Designing a minibinder against an Arthrobacter GH36 C-terminal domain-containing protein

The target is a GH36 C-terminal domain-containing protein from an unclassified Arthrobacter.

Target sequence: MDGQDSNVLAHGVVSWDRSRAIFAAAALDSHYPDPAGRLKLRGLDPDATYRVEPVFPGTTPSGLLPPAWWGQPTAAGQAIEGSALRGAVQNDVTFPGRSFHGSVLAKVGVASPRIHPDQVVLYRVTKTG

Starting binder sequence: GRKVDKDGNAYLVIFYKQDKNGNEVKIGEKPAKSLREVIRLILRFYKENGLQMTPQRKVIVRRPQQ

Predicted structure:
Amino acid sequence: MDGQDSNVLAHGVVSWDRSRAIFAAAALDSHYPDPAGRLKLRGLDPDATYRVEPVFPGTTPSGLLPPAWWGQPTAAGQAIEGSALRGAVQNDVTFPGRSFHGSVLAKVGVASPRIHPDQVVLYRVTKTG
Amino acid sequence: GRKVDKDGNAYLVIFYKQDKNGNEVKIGEKPAKSLREVIRLILRFYKENGLQMTPQRKVIVRRPQQ
């Protein structure tokens, strides 16, 4: 707990009925070994399934190493290689994300990307079903 | 290495909405001195907008120019 919290700034807001949430995360120290650890998304319904989609507020950051659960990235409607992300010139890069059980999000968490400490990742969380 | 503007702000958080024709319309901006403040501003915006992060509700974070 403390090691993950000391290297990552993370916060979220969950709707009162737990049908939607937005979480935001940032790396606090670029000199720390990556990845920053697993991000736990708390406050959701532990018995529900949620789609979790990463979103950047602006351009895709340079030096991004996305975790596998983010899925196949696309730009301008075409699949691109995750390892070939070339920095912030790709304004239309999207990742489909993945569905998780609420208990998994809270207790296990999801793998974090490697990002620069000046970058924020948002996670759009939507209850499915 | 963060760059800051003349007032010590390291970030600018810009809020947009889409009109019915799909055009992005800027509805506000707020400067911020830290990522903690950026995150608080972003989450407040979405909380006030029903936690709907869709193409109709967009946030961009920029760093100061020079």

Nothing here is measured experimentally; all structures and effects on binding are computational predictions.

The first design changes leucine 35 to valine and valine 38 to leucine, both in the binder's helix. Leu35 rests against the target's Asp118, and Val38 grazes target Val120. The modelled interaction is essentially unchanged, so the starting binder remains the reference. Leu38 now packs against Val120, while Val35 only brushes target Leu9, Ala26 and Pro117. A small gain may be offsetting a small loss.

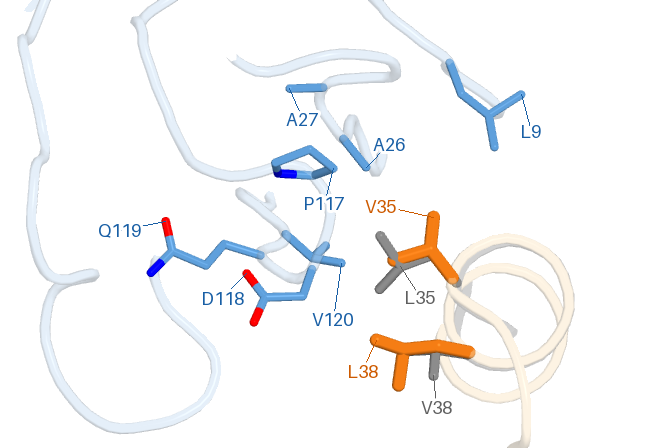
Leucine 35 to valine and valine 38 to leucine near target Leu9, Asp118 and Val120, with old side chains gray, new ones orange and target residues blue. Each close-up shows one of several predicted models, with close polar atoms joined by dashes; a bond that most other predictions lack is treated as absent in the text.

Next come asparagine 23 to aspartate and glutamate 24 to tryptophan, in the binder's second strand, where neither residue steadily touches the target. The modelled interaction gets stronger, and this becomes the reference. The new residues make no steady contact either. Elsewhere, a backbone hydrogen bond to target Arg124 passes from binder Met53 to Thr54, and binder Leu51 leaves target Val14. These contacts do not explain the gain.

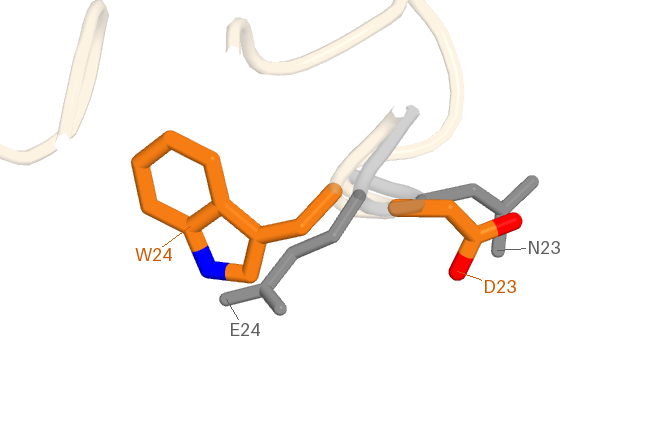
Asparagine 23 to aspartate and glutamate 24 to tryptophan, with no target residue close enough to draw.

Glutamate 48 to lysine is paired with methionine 53 to proline. Glu48, on the helix, has no steady partner, whereas Met53, in the following loop, lies against target Ile22, Val55, Leu122 and Arg124. This design is expected to be a much weaker binder. Lys48 also lacks a partner, and Pro53 keeps only Ile22 and Arg124. Proline's short ring probably cannot reach as far across this hydrophobic patch.

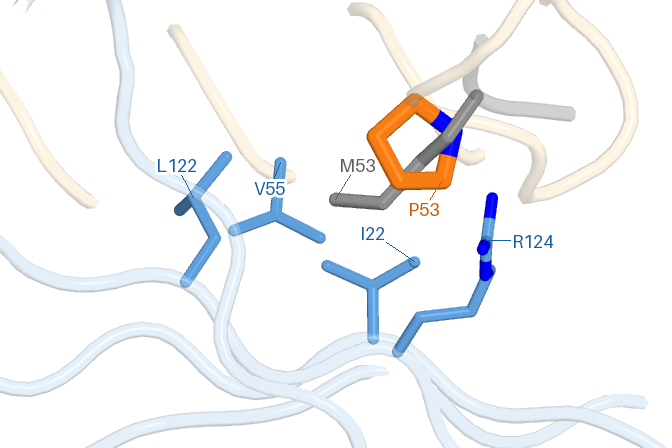
Methionine 53 to proline, beside target Ile22, Val55, Leu122 and Arg124.

Another design takes isoleucine 42 to glutamine and arginine 63 to leucine. In the reference, Ile42 packs from the helix onto target Leu122, and Arg63, near the binder's C terminus, forms a salt bridge with target Asp118. The modelled interaction gets far weaker, and no reliable placement of the binder emerges. Putting an amide against leucine and removing a charge pair could both be costly.

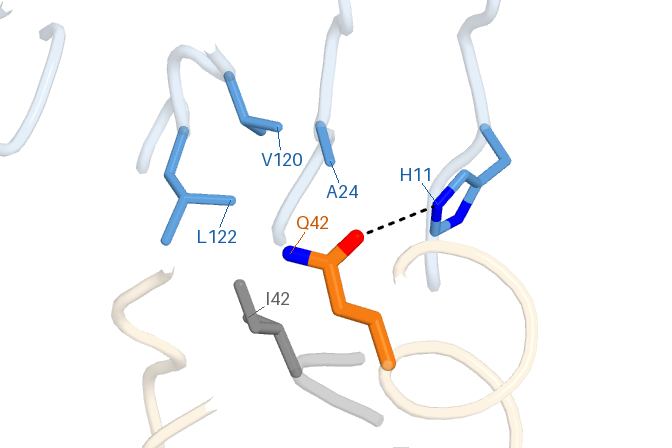
Isoleucine 42 to glutamine, with target His11, Ala24, Val120 and Leu122.

Threonine 54 to glutamate comes with valine 61 to isoleucine. The backbone of loop residue Thr54 bonds to target Arg124. Val61, in the binder's third strand, packs on target Pro57 and shares a backbone hydrogen bond with it. The result is expected to be a stronger binder and takes over as the reference, carrying Asp23 and Trp24 along. Both hydrogen bonds survive, and Ile61 also reaches target Val120. Its extra methyl group plausibly fills a gap, though Glu54 may contribute too.

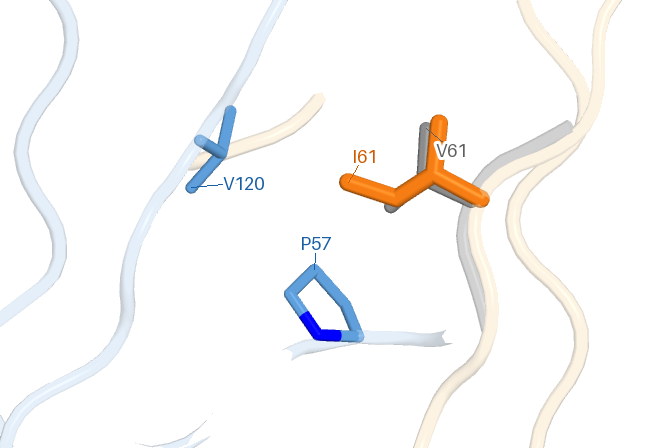
Valine 61 to isoleucine, next to target Pro57 and Val120.

Methionine 53 to phenylalanine and arginine 63 to histidine alter the residues that cover the target's Val55 and Leu122 and pair with its Asp118. The modelled interaction weakens sharply. Phe53 holds only target Ile22 and Arg124, and His63 merely skims Asp118 and Gln119. Binder Tyr11 gains a hydrogen bond to Asp118, but Glu54 loses its bond to Arg124. A rigid ring may fit less well than methionine, and the shorter, mostly neutral histidine is an unlikely substitute in a salt bridge.

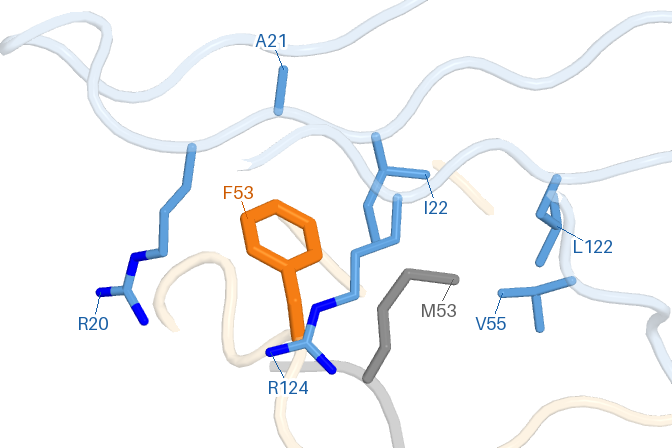
Methionine 53 to phenylalanine, among target Arg20, Ile22, Val55, Leu122 and Arg124.

Toward the end of the helix, the mutations are tyrosine 46 to tryptophan and lysine 47 to arginine. Tyr46 sits on target Ile22, and Lys47 on target Val13. A much weaker binder is expected. Trp46 still meets Ile22, but Arg47 hardly reaches Val13, and the distant binder Ile61 loses its backbone bond to target Pro57. The larger side chains may shift how the whole binder sits.

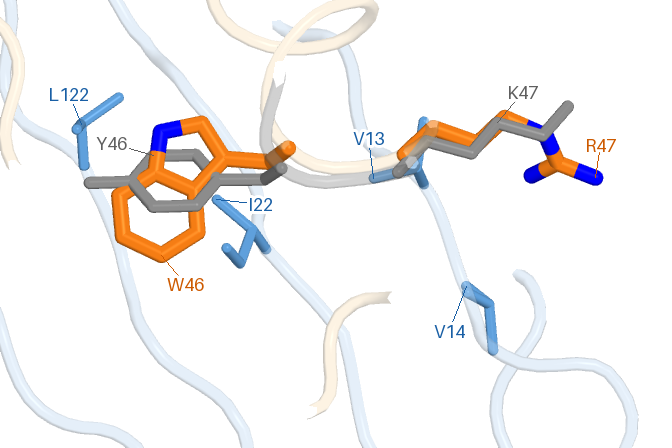
Tyrosine 46 to tryptophan and lysine 47 to arginine, facing target Val13, Val14, Ile22 and Leu122.

The next design combines tyrosine 11 to arginine with leucine 51 to isoleucine. Tyr11, in the first strand, only grazes target Asp118, while loop residue Leu51 nestles against target Val13, Ser15, Arg20 and Ile22. The modelled interaction gets much weaker. Arg11 does form a salt bridge with Asp118, and Ile51 adds target Val14 and Ala21, yet binder Gly50 and Glu54 lose their backbone bonds to target Arg20 and Arg124. Branching close to the backbone may distort the loop, outweighing the added contacts.

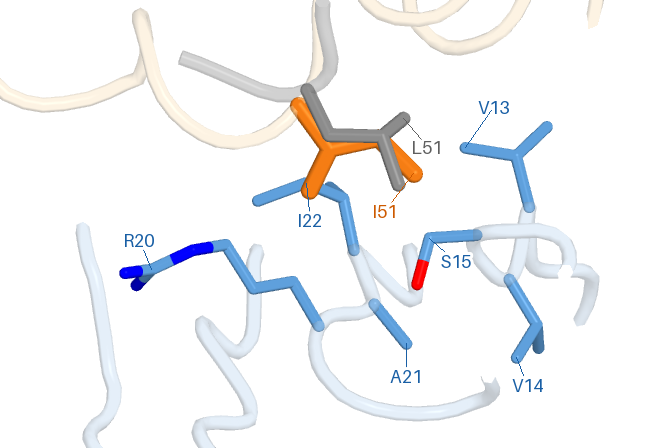
Leucine 51 to isoleucine, with target Val13, Val14, Ser15, Arg20, Ala21 and Ile22.

Isoleucine 39 to tryptophan is tried with lysine 47 to tryptophan. Ile39 points from the helix toward target Leu9, His11, Ala24 and Val120, and Lys47 lies on target Val13. This is expected to be a far weaker binder, and it has no dependable pose. Ile39 is already closely surrounded, so an indole ring there probably lacks room, although Trp47 could also interfere.

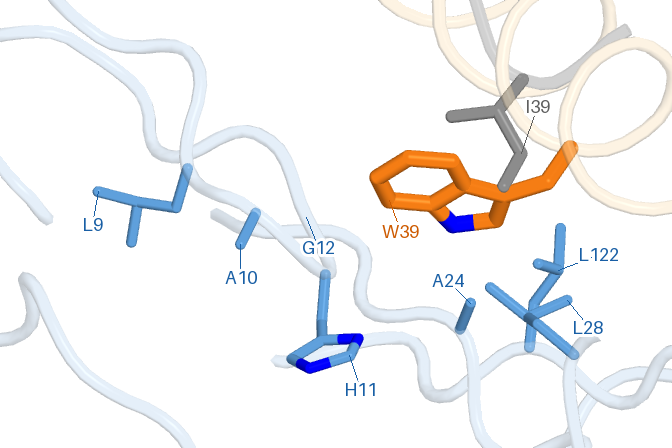
Isoleucine 39 to tryptophan, near target Leu9, His11, Ala24 and Leu122.

Isoleucine 39 to tryptophan appears again, now with valine 38 to isoleucine, at a position that just brushes target Val120. The modelled interaction becomes far weaker, again without a trustworthy pose. Trp39 is common to both designs and the mutation at 38 is conservative, which points to crowding at 39 without proving it.

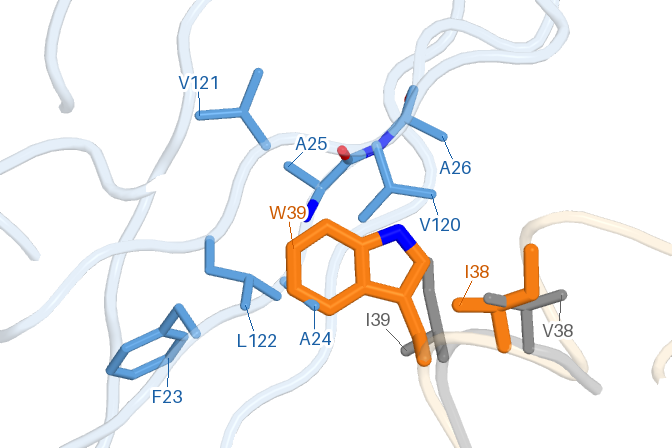
Isoleucine 39 to tryptophan and valine 38 to isoleucine, overlaid on the earlier pose near target Ala24, Val120 and Leu122.

Arginine 44 to lysine accompanies methionine 53 to isoleucine. Arg44, on the helix, has no steady target contact, while Met53 spans the target patch from Ile22 to Val55 and Leu122. The expectation is a much weaker binder. Lys44 remains unpartnered, Ile53 touches only target Ile22 and Arg124, and binder Ile61 loses its backbone bond to target Pro57. Hydrophobicity alone seems insufficient at 53 without methionine's length and flexibility.

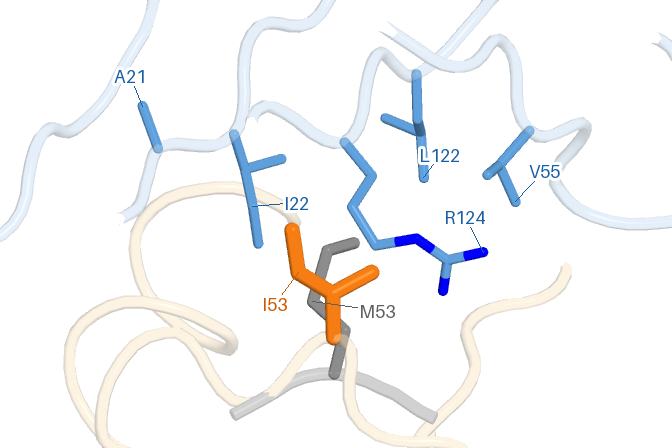
Methionine 53 to isoleucine, beside target Ile22, Val55, Leu122 and Arg124.

Within the same loop, a design changes glycine 50 to tyrosine and methionine 53 to tryptophan. Gly50 bonds through its backbone to target Arg20, and Met53 covers the patch around target Leu122. The modelled interaction gets weaker. Tyr50 makes no steady contact, and Trp53 lies on target Arg20, Ile22 and Arg124, missing Val55 and Leu122. Binder Leu51 takes over the bond to Arg20, while Glu54 loses its bond to Arg124. The loop appears to rearrange around the rings, with only partial compensation.

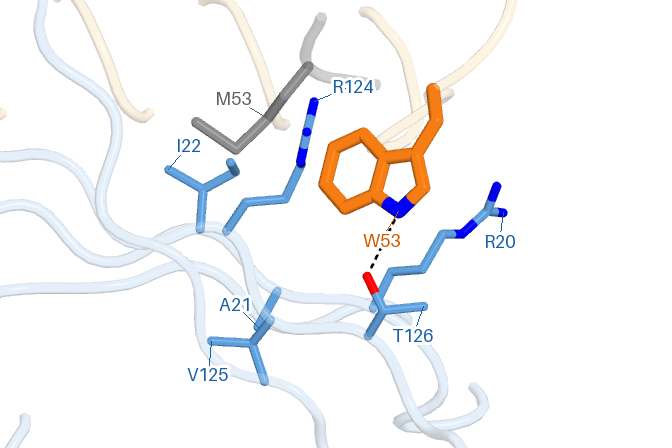
Methionine 53 to tryptophan near target Arg20, Ile22 and Arg124, with the old binder overlaid on the new pose.

Lysine 47 to alanine and isoleucine 61 to alanine shorten side chains that touch target Val13 and, across the interface, target Pro57 and Val120. This design is expected to be a far weaker binder, and its placement is uncertain. Alanine could still form the backbone bond at 61, so lost side-chain packing, at either position, is a plausible cause.

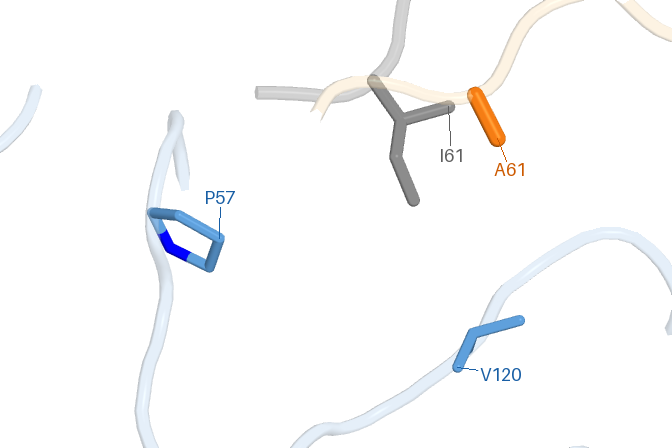
Isoleucine 61 to alanine, next to target Pro57 and Val120.

Leucine 43 to histidine is joined by leucine 51 to phenylalanine. From the helix, Leu43 covers target His11, Gly12, Val13 and Ile22, and Leu51 shares Val13 and Ile22 with it. The modelled interaction is greatly weakened. His43 gains a hydrogen bond to His11, and Phe51 spreads onto target Val14 and Ala21, but both leave Ile22. Binder Ile39 and Lys47 also lose packing, suggesting that the rings keep the helix from seating closely.

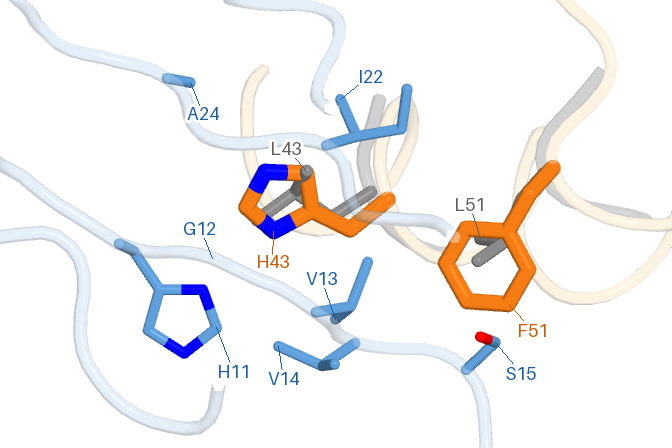
Leucine 43 to histidine and leucine 51 to phenylalanine, over target His11, Gly12, Val13, Ser15 and Ile22.

Leucine 43 to glutamine and arginine 63 to glutamate replace the residue lying over target Gly12 and the partner of target Asp118. The design is expected to be a much weaker binder. It adopts a different pose, in which neither new residue steadily touches the target. Glutamine is probably too polar for the surface Leu43 covered, and glutamate would be expected to repel Asp118.

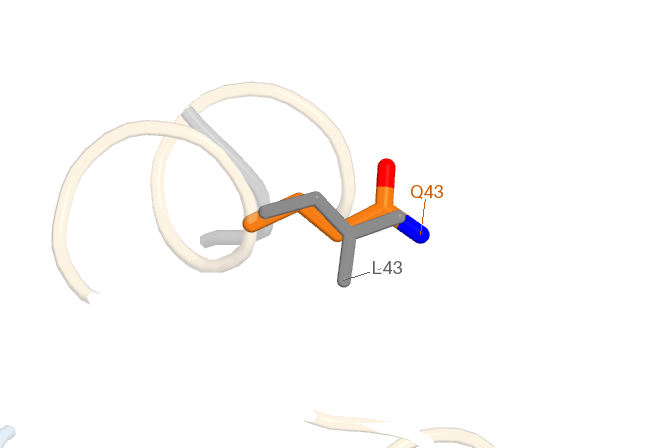
Leucine 43 to glutamine, with the old binder overlaid on the new pose and no target residue close enough to draw.

Back in the loop, glycine 50 to tryptophan is combined with methionine 53 to isoleucine, at the backbone link to target Arg20 and the contact with target Val55 and Leu122. The modelled interaction gets far weaker. Trp50 only skims Arg20, Ile53 has no steady contact, and binder Leu51 and Glu54 lose contacts too. Much of the loop seems to disengage, perhaps partly because it needs a backbone shape that glycine adopts easily.

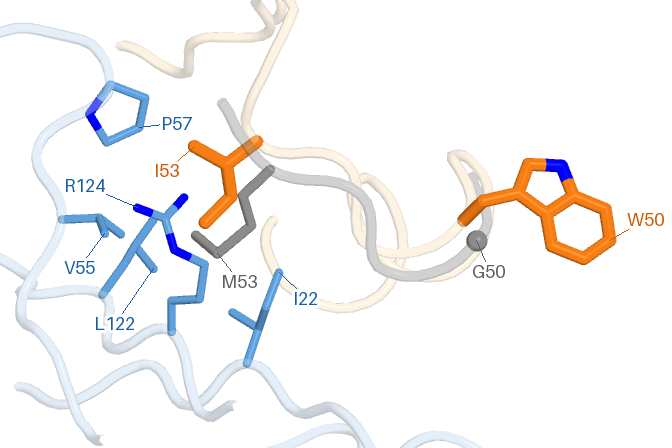
Methionine 53 to isoleucine and glycine 50 to tryptophan, with target Ile22, Val55, Leu122 and Arg124.

Arginine 36 to lysine comes with leucine 43 to alanine. Arg36 leans from the helix onto target Leu9, and Leu43 bridges target His11, Gly12, Val13 and Ile22. A far weaker binder is expected. Lys36 preserves the Leu9 contact, whereas Ala43 reaches only His11. The likely cost is an unfilled space at 43, where histidine and glutamine also fail to reach Ile22.

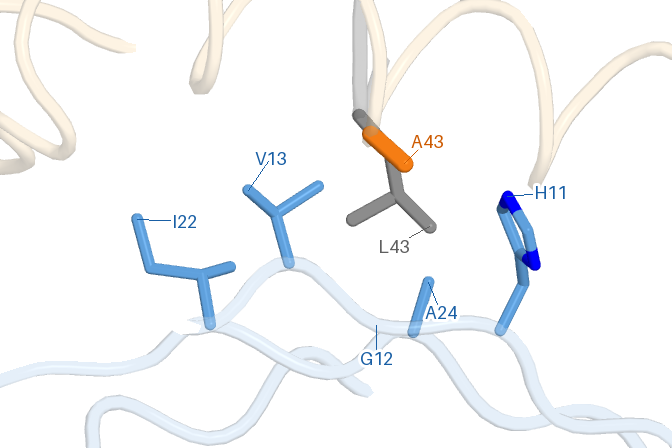
Leucine 43 to alanine, facing target His11, Gly12, Val13, Ile22 and Ala24.

In the binder's third strand, arginine 57 to isoleucine is paired with isoleucine 61 to valine. Arg57 has no steady partner, while Ile61 bonds to target Pro57 and packs on it and Val120. The modelled interaction weakens greatly. Ile57 remains out of contact, and Val61 keeps only its packing on Pro57. A new backbone bond joins binder Val59 to target Gly58, and Glu54 loses its own to Arg124. The strand may have slipped, but earlier references keep the Pro57 bond with valine at 61, so Ile57 may share responsibility.

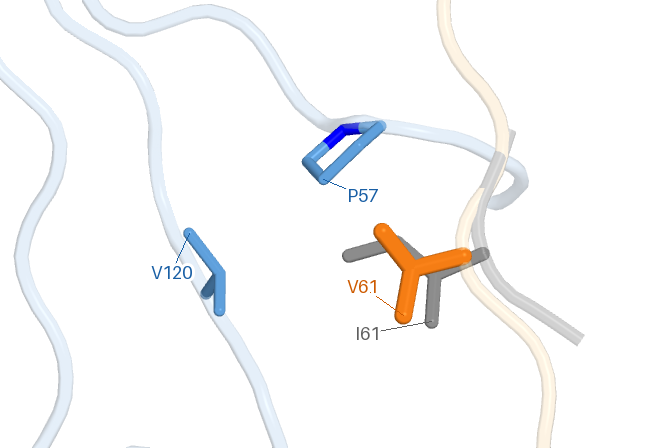
Isoleucine 61 to valine, beside target Pro57 and Val120.

Valine 38 to leucine is tried with leucine 51 to glutamine. Val38 grazes target Val120, and Leu51 sits among target Val13, Ser15, Arg20 and Ile22. This design is expected to be a much weaker binder. Leu38 still only grazes Val120, Gln51 loses steady contact, and binder Gly50 and Met53 let go of target Arg20 and Val55, respectively. Since Leu38 is tolerated in the first design, the polar Gln51 is the likelier cause.

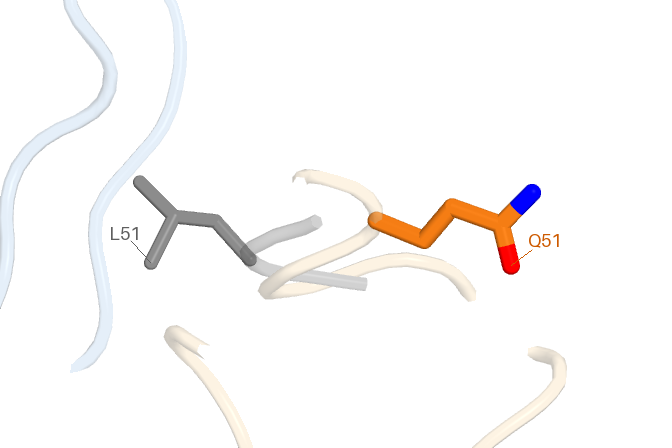
Leucine 51 to glutamine, with the old binder overlaid on the new pose and no target residue close enough to draw.

The best design overall carries asparagine 23 to aspartate, glutamate 24 to tryptophan, threonine 54 to glutamate and valine 61 to isoleucine. It is expected to be a much stronger binder than the starting design, and its interface is predicted with confidence.

Final binder sequence: GRKVDKDGNAYLVIFYKQDKNGDWVKIGEKPAKSLREVIRLILRFYKENGLQMEPQRKVIIRRPQQ

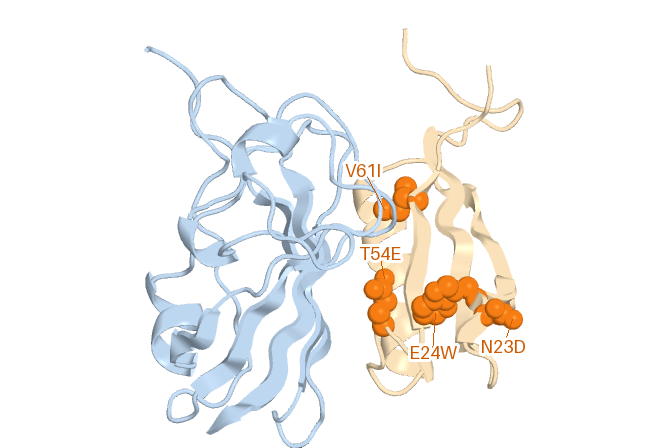
The whole final complex, with the target pale blue, the binder pale orange and side chains that differ from the start as orange spheres.

For this target, the predictions favor closely fitted aliphatic side chains on its strands around Leu9, Val13, Ile22 and Leu122. The binder's helix supplies Ile39, Ile42 and Leu43, flanked by Tyr46 and Lys47. Its loop adds Leu51 and a long, flexible Met53, the only residue tried there that reaches target Val55 and Leu122. Backbone hydrogen bonds from binder Gly50, Glu54 and Ile61 to target Arg20, Arg124 and Pro57 secure the edges, with Ile61 also touching target Val120 and a positive Arg63 pairing with target Asp118.

The predictions disfavor tryptophan at binder position 39, polar residues at 42, 43 and 51, alanine at 43 and 61, rings at 50, rings or early branching at 51 and 53, and loss of the charge at 63. Because all mutations come in pairs, these preferences are inferences. Added contacts appear to count for little when the packing and backbone bonds around them give way.